# Nanobody design against a HicB family protein from Stenomitos frigidus

A tyrosine on a β-strand marks this site on the HicB family protein of Stenomitos frigidus. Leucines and glutamates line the strands around it, and a helix adds two arginines and a hydrophobic patch. The binder is a 117-residue nanobody (VHH). All structures and binding effects here, however believable, are computed rather than measured.

Target sequence: MDLTIELEQEEDGRWLAEVVDLPGVLVYGQSREDAVVRVKALALRVLADRLEQGESVAEFDHVAFLAA

Starting nanobody: QVQLAESGGGLVQPGGSLRLSCSASGGIFSDLLMGWYRQAPGKQRELVASITLVSPSDTNYADSVKGRFTISRDNVEKRVYLEMNNLKPEDTAVYYCNARISRTEYWGQGTQVTVSS

In silico complex, binder last:
Amino acid sequence: MDLTIELEQEEDGRWLAEVVDLPGVLVYGQSREDAVVRVKALALRVLADRLEQGESVAEFDHVAFLAA
Amino acid sequence: QVQLAESGGGLVQPGGSLRLSCSASGGIFSDLLMGWYRQAPGKQRELVASITLVSPSDTNYADSVKGRFTISRDNVEKRVYLEMNNLKPEDTAVYYCNARISRTEYWGQGTQVTVSS
């Protein structure tokens, strides 16, 4: 599973990071690096929750984060 | 397409508590990043708190409210709440619910919170 991260800096200096392949996985960070760490962590927690709820394991042969 | 309605504002004494509620309709609730912003007279609108609505969630708070305010969600009722404790006069503002889907933002009408003796 390849997950694409998009980043944008808001006018007030906050960074918005989104994993575009997972609806609802977007976070603010105080820096670019902080936003990337937080969005990756959220994405992995969301995927772990989906596996625990009985979603197919075949979709998770690998997980990779790709820059947009 | 996403519509937001705030409630729970009012007048309270310093040290008091209020709970704001925001309902969201339209769109897919769990896709939203929701939060509260506030604007005091003569000041810029500022983030108070935000919460992701996926499971599990992620939260963010302004430094000025950490330890006093708590953001939460109810995905069944499609609501986000802001529990405000130990309120101070400097918390006086219009509080706006905000929702974001990717780059698109939606705003509520605002609810007045006044902290005064």

Numbering is sequential along each chain and follows no antibody scheme. Residues belong to the nanobody unless labelled as the target's. Each variant is built on and compared with the reference, the best design so far.

## Asp31→Leu, Ser50→Pro, Val54→Ile and Arg103→Tyr

This variant ranks far worse than the starting design. It has no reliable pose, so its contacts are unknown. Tyrosine cannot reproduce the salt bridges from CDR3 Arg103 to target Glu6 and Glu8, and proline may distort CDR2, but neither effect is isolated.

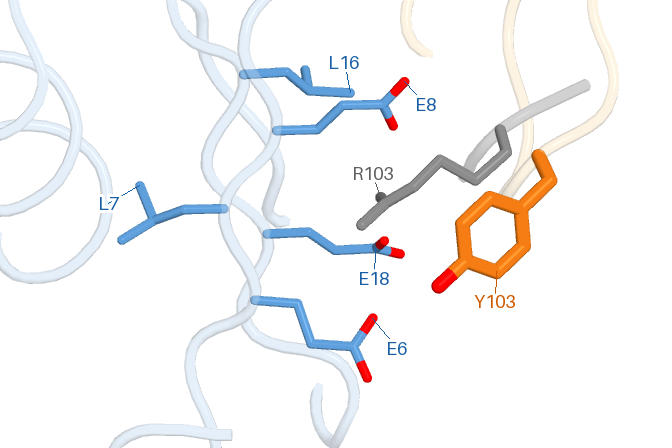
Arg103→Tyr overlaid on the reference pose near target Glu6 and Glu8, with the old side chain gray, the new one orange and target residues blue. These views use one predicted model apiece and draw its polar contacts as dashes; a bond that most other predictions lack is treated as absent in the text.

## Asp31→Leu, Leu33→Val, Ser57→Ile and Arg100→Ile

These changes are predicted to weaken binding greatly, and no dependable complex emerges. In the reference, CDR1 Leu33 lies against target Leu26 and Tyr28, while CDR3 Arg100 pairs with target Glu10 and hydrogen-bonds to target Tyr28. Isoleucine can make neither polar interaction, which may be part of the cost.

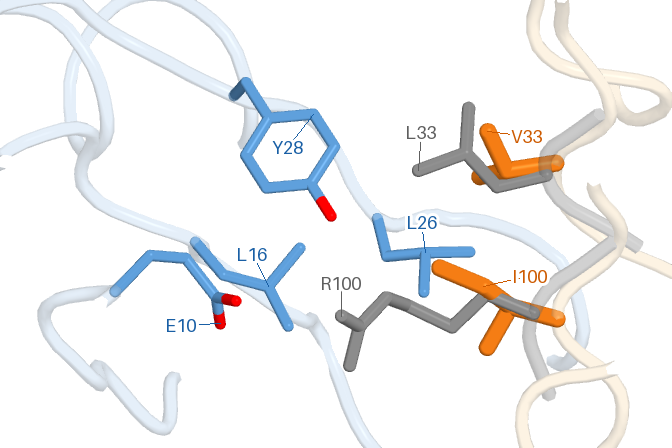
Arg100→Ile and Leu33→Val overlaid on the reference pose, with target Glu10, Leu16, Leu26 and Tyr28.

## Ser50→Ile

The variant outperforms the reference in silico. Ser50, at the start of CDR2, only grazes target Tyr28, whereas isoleucine packs against it. The added nonpolar contact probably outweighs a lost one between Asp58 and target Val27. Ile50 is carried forward.

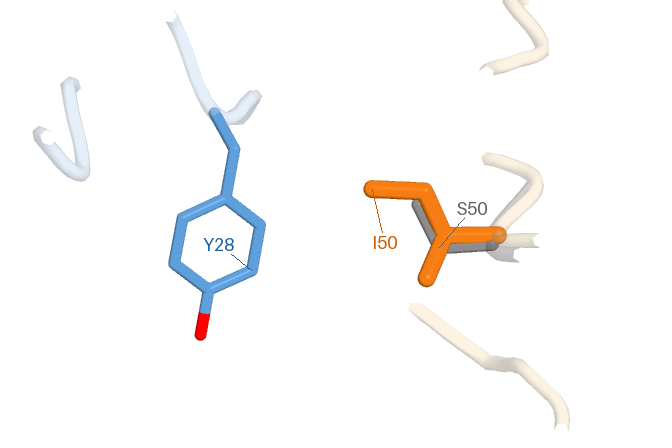
Ser50→Ile beside target Tyr28.

## Asp31→Glu and Ser102→Phe

Together these rank worse. Glu31 in CDR1 rests on target Pro23, which aspartate hardly reaches. In CDR3, Phe102 lies against target Glu18 but loses serine's hydrogen bond to it. Placing a nonpolar ring against a carboxylate is a plausible penalty.

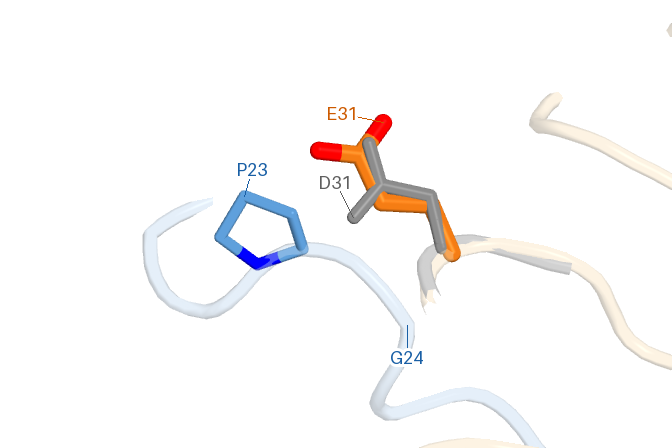
Asp31→Glu beside target Pro23 and Gly24.

## Ser30→Ala, Asp31→Thr, Ser55→Thr and Arg103→Tyr

The set underperforms badly in silico, with no trustworthy pose. Ser30, Asp31 and Ser55 only brush the target in the reference, while Arg103 pairs with target Glu8. Tyr103 now appears in two heavy losses, each time with other changes.

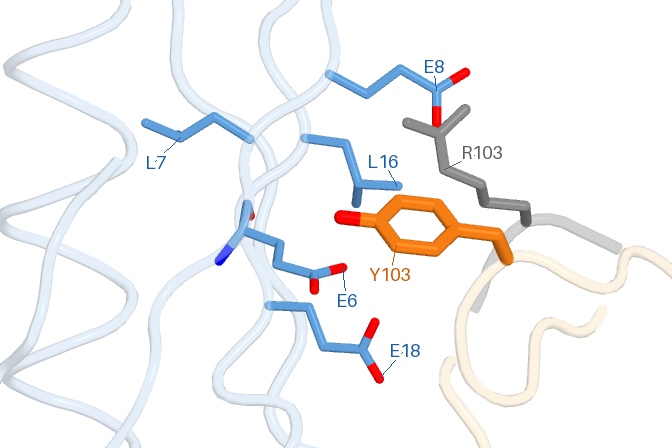
Arg103→Tyr near target Glu6, Glu8 and Glu18.

## Ile50→Asn and Ser55→Gly

This pair is predicted to diminish binding. Asn50 only skims target Tyr28, and Gly55 remains marginal. Packing also disappears between Tyr37 and target Arg14, Val54 and target Leu42, and Pro56 and target Val46. The result fits a preference for nonpolar bulk at 50, though glycine may also loosen CDR2.

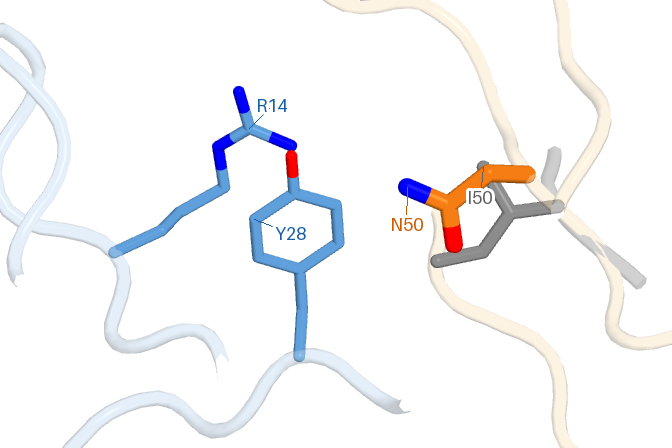
Ile50→Asn with target Arg14 and Tyr28.

## Ser57→Gln and Arg103→Asn

The variant ranks far below the reference and cannot be placed reliably. CDR2 Ser57 has a backbone hydrogen bond with target Arg45 in the reference, and Arg103 has its salt bridge to target Glu8. Either change could be responsible.

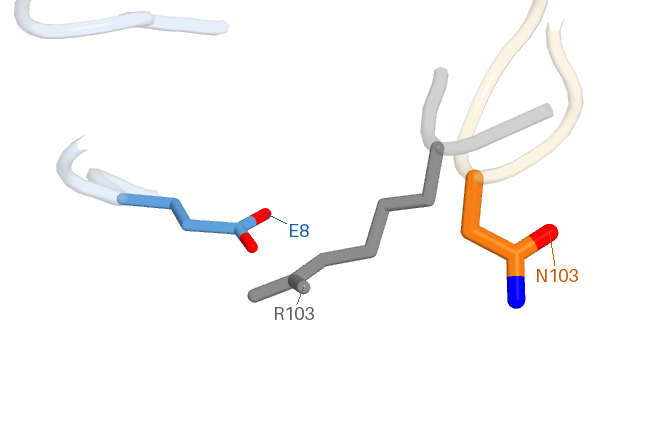
Arg103→Asn overlaid on the reference pose near target Glu8.

## Asp31→Asn and Val54→Ile

Predicted binding is essentially unchanged. Asn31 gains contact with target Pro23, while Ile54 in CDR2 keeps target Gly24 and Val46 but loses target Leu42. A slightly larger aliphatic side chain appears acceptable at 54. Neither change is kept.

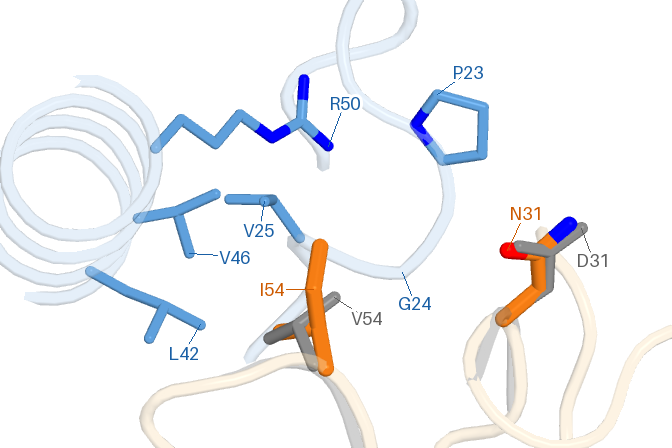
Val54→Ile and Asp31→Asn with target Pro23, Gly24, Leu42 and Val46.

## Asp31→Tyr and Val54→Leu

A large weakening of binding is predicted, and the pose is uncertain. Asp31 sits at the edge of target Pro23, Gly24 and Leu26, where an aromatic ring may not fit. Leucine keeps position 54 nonpolar but alters its shape, and the two effects cannot be separated here.

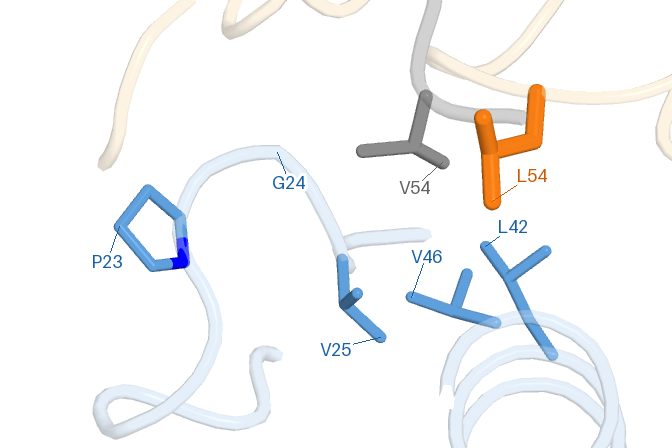
Val54→Leu overlaid on the reference pose, with target Gly24, Leu42 and Val46.

## Val54→Asp

On its own, this change ranks far worse. No credible pose results, but valine's contacts with target Gly24, Leu42 and Val46 suggest why. A carboxylate in that nonpolar patch would shed water without gaining a charged partner.

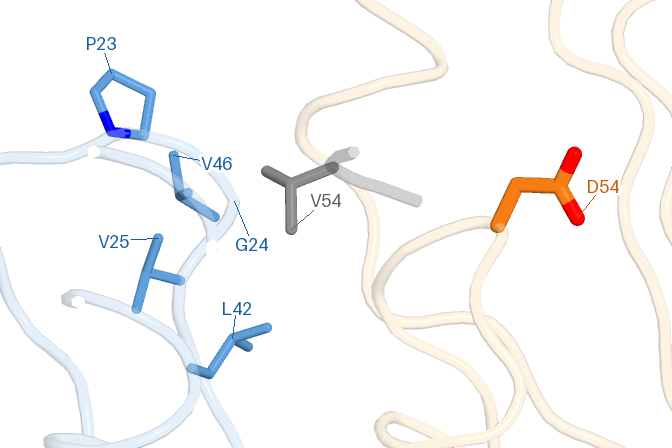
Val54→Asp overlaid on the reference pose, with target Gly24, Leu42 and Val46.

## Arg103→Lys

Lysine ranks level with arginine. It preserves the salt bridge to target Glu8, though not the accompanying packing, so the guanidinium group itself seems unnecessary. The reference keeps Arg103.

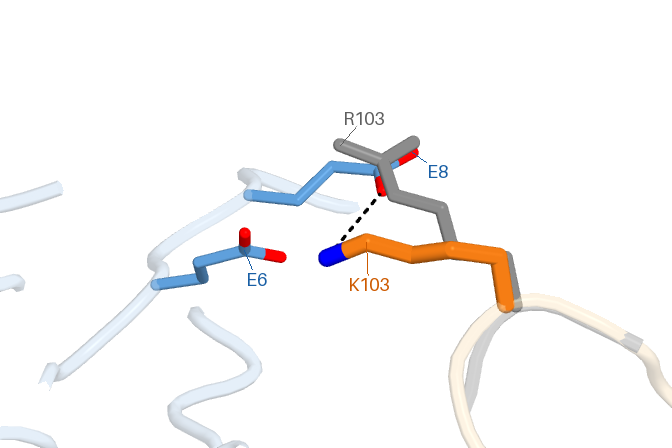
Arg103→Lys with target Glu6 and Glu8.

## Leu33→Tyr and Pro56→Asp

In silico, the pair underperforms by a wide margin and has no dependable pose. Leu33 packs against target Leu26 and Tyr28 in the reference, and CDR2 Pro56 against target Arg45, Val46 and Asp49. Tyrosine may crowd the strand, while aspartate could repel target Asp49.

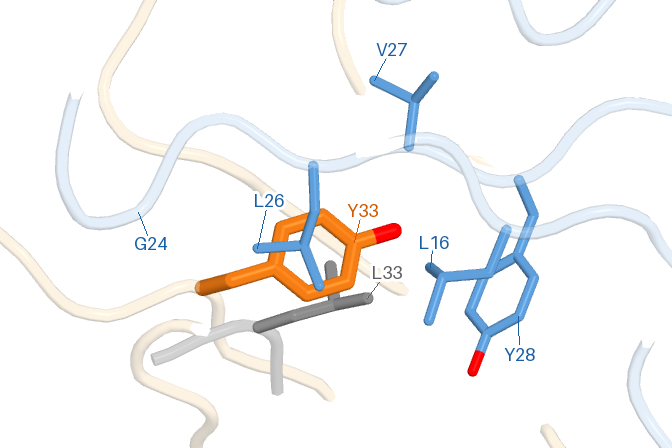
Leu33→Tyr with target Leu16, Leu26 and Tyr28.

## Arg103→Asn

This change leaves the ranking about the same. Asparagine loses the salt bridge and scarcely reaches target Glu8, so that ion pair seems dispensable. Ser57→Gln thus becomes the likelier cause of the earlier loss when the two were combined. Arg103 stays.

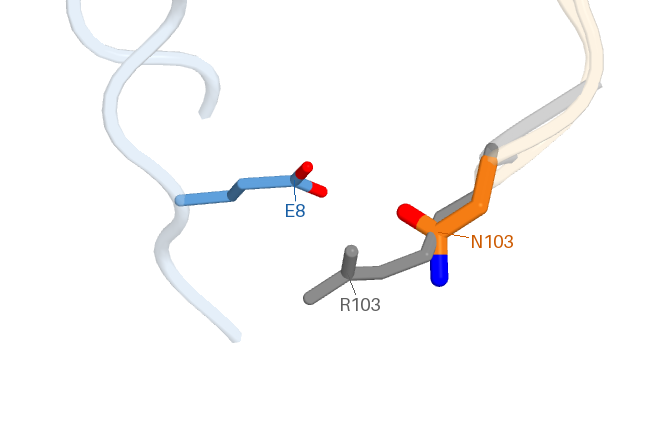
Arg103→Asn beside target Glu8.

## Asp31→Glu and Arg103→Asp

These changes are predicted to diminish binding sharply. Glu31 again rests on target Pro23, while Asp103 makes no lasting contact. Since neutral asparagine is tolerated at 103, repulsion from target Glu8 is a reasonable explanation. Glu31 may contribute too, as both variants carrying it fall behind.

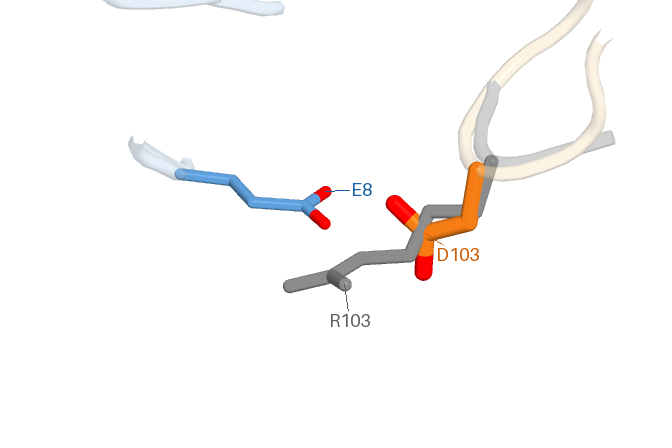
Arg103→Asp near target Glu8.

## Ser57→Tyr

The single change ranks far worse, with no reliable pose. The hydrogen bond between Ser57 and target Arg45 involves backbone, so contacts alone do not explain the loss. Isoleucine, glutamine and tyrosine here all accompany large losses, suggesting that the loop needs a small residue.

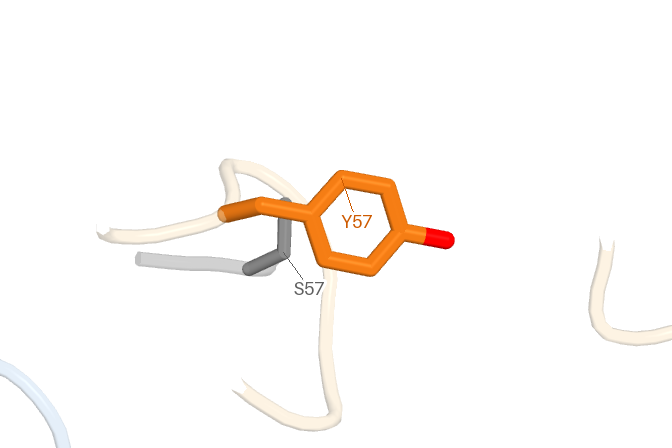
Ser57→Tyr overlaid on the reference pose, with no target residue close enough to be drawn.

## Met34→Val and Asp58→Glu

This pair is predicted to strengthen binding. CDR1 position 34 has no persistent target contact with either side chain. In CDR2, Glu58 retains the salt bridges to target Arg38 and Arg45 but gives up packing on target Leu42. The contacts do not account for the gain, which might reflect glutamate's reach or internal packing by valine. Both changes enter the reference.

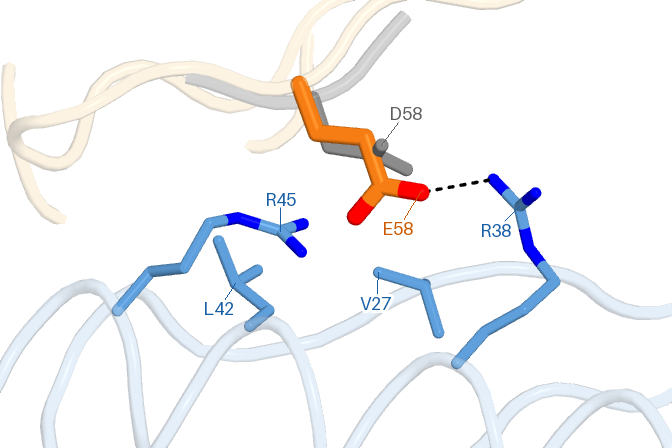
Asp58→Glu with target Val27, Arg38, Leu42 and Arg45.

## Leu33→Phe, Ile50→Leu, Ser55→Ala and Glu105→Arg

The combination underperforms heavily in silico and yields no convincing pose. Arginine at CDR3 position 105 would remove a like-charge approach to target Glu10, but any benefit is hidden. Leu33 and Ile50 both contact target Tyr28 in the reference, and reshaping them together may spoil that fit.

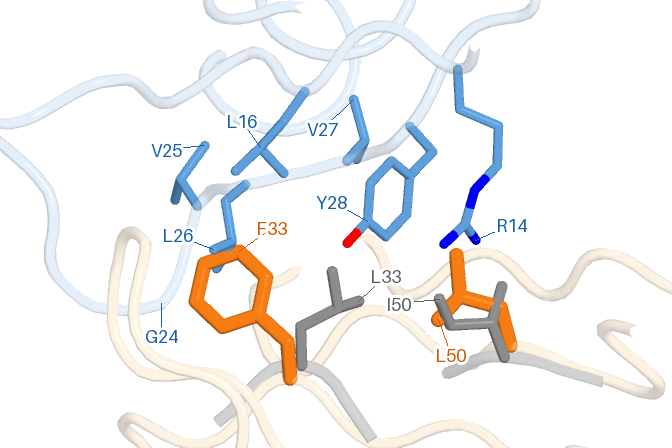
Leu33→Phe and Ile50→Leu overlaid on the reference pose, with target Leu26 and Tyr28.

## Thr52→Val, Leu53→Ile, Val54→Leu and Ile101→Glu

Together, these are predicted to boost binding, and all four are carried forward. In CDR2, Val52 trades packing on target Leu42 for glancing contacts, while Leu54 keeps target Gly24 and Val46 but loses target Leu42. Positions 53 and 101 make no lasting contact before or after.

Glu58 gains packing on target Val27, while Pro56 loses target Arg45 and Asp49, and Arg100 loses target Leu26. These shifts give no clear reason for the gain, and no single change can be credited. Leucine is evidently tolerated at 54 in this setting, which points toward Tyr31 in the earlier pairing.

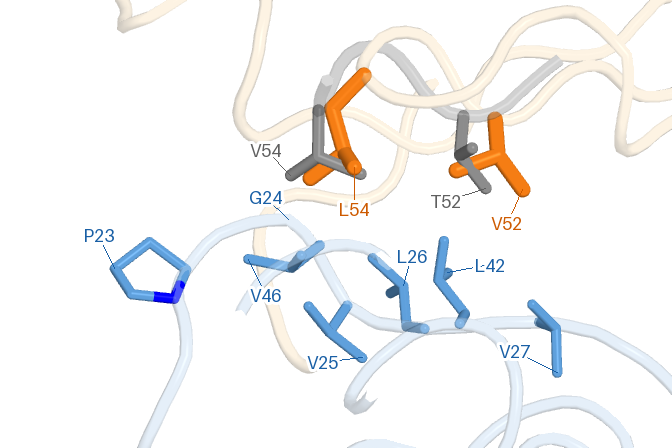
Val54→Leu and Thr52→Val with target Gly24, Leu26, Leu42 and Val46.

## Ser30→Ala, Ser55→Thr, Glu58→Met and Arg103→Ser

This variant ranks worse. Met58 lies against target Arg38 and Leu42 but loses both salt bridges, Ser103 loses those to target Glu6 and Glu8, and Ala30 remains peripheral. New packing by Thr55 and Val52, and hydrogen bonds from Ser57 and Asn60 to the target's helix arginines, do not compensate. Because position 103 tolerates a neutral residue earlier, the missing charge at 58 is the likelier cost.

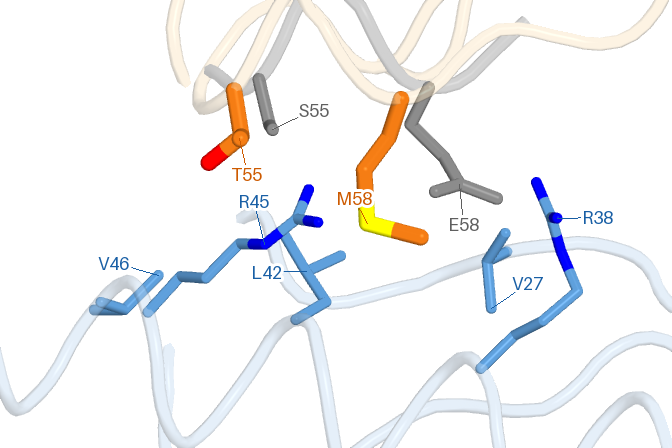
Glu58→Met and Ser55→Thr with target Arg38, Leu42 and Arg45.

## The resulting design and what the target favors

The best design carries Met34→Val, Ser50→Ile, Thr52→Val, Leu53→Ile, Val54→Leu, Asp58→Glu and Ile101→Glu. It ranks far better than the start, and its predicted interface is moderately confident.

Final nanobody: QVQLAESGGGLVQPGGSLRLSCSASGGIFSDLLVGWYRQAPGKQRELVAIIVILSPSETNYADSVKGRFTISRDNVEKRVYLEMNNLKPEDTAVYYCNARESRTEYWGQGTQVTVSS

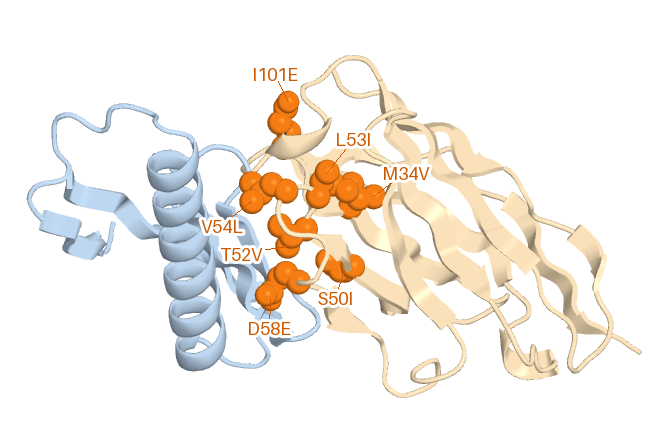
The final complex, with the target pale blue, the nanobody pale orange and side chains that differ from the start as orange spheres.

The predictions favor aliphatic packing around target Tyr28, supplied by Leu33 and Ile50. Ser50→Ile is the only gain traced to a single change. Position 54 suits valine, isoleucine or leucine against target Gly24 and Val46.

The favored charges complement the target's. An acid at 58 bridges target Arg38 and Arg45, while Arg100 pairs with target Glu10 and hydrogen-bonds to target Tyr28. Ser102 donates a hydrogen bond to target Glu18, and framework Tyr37 and Leu47 meet target Arg14. These roles rest on modelled contacts rather than isolated changes. Position 103 accepts arginine, lysine or asparagine.

The clearest things to avoid, according to the predictions, are aspartate at 54 and a bulky residue at 57. Combined changes also argue, less firmly, against an acid or tyrosine at 103, aromatics at 31, 33 or 102, and loss of the charge at 58 or 100.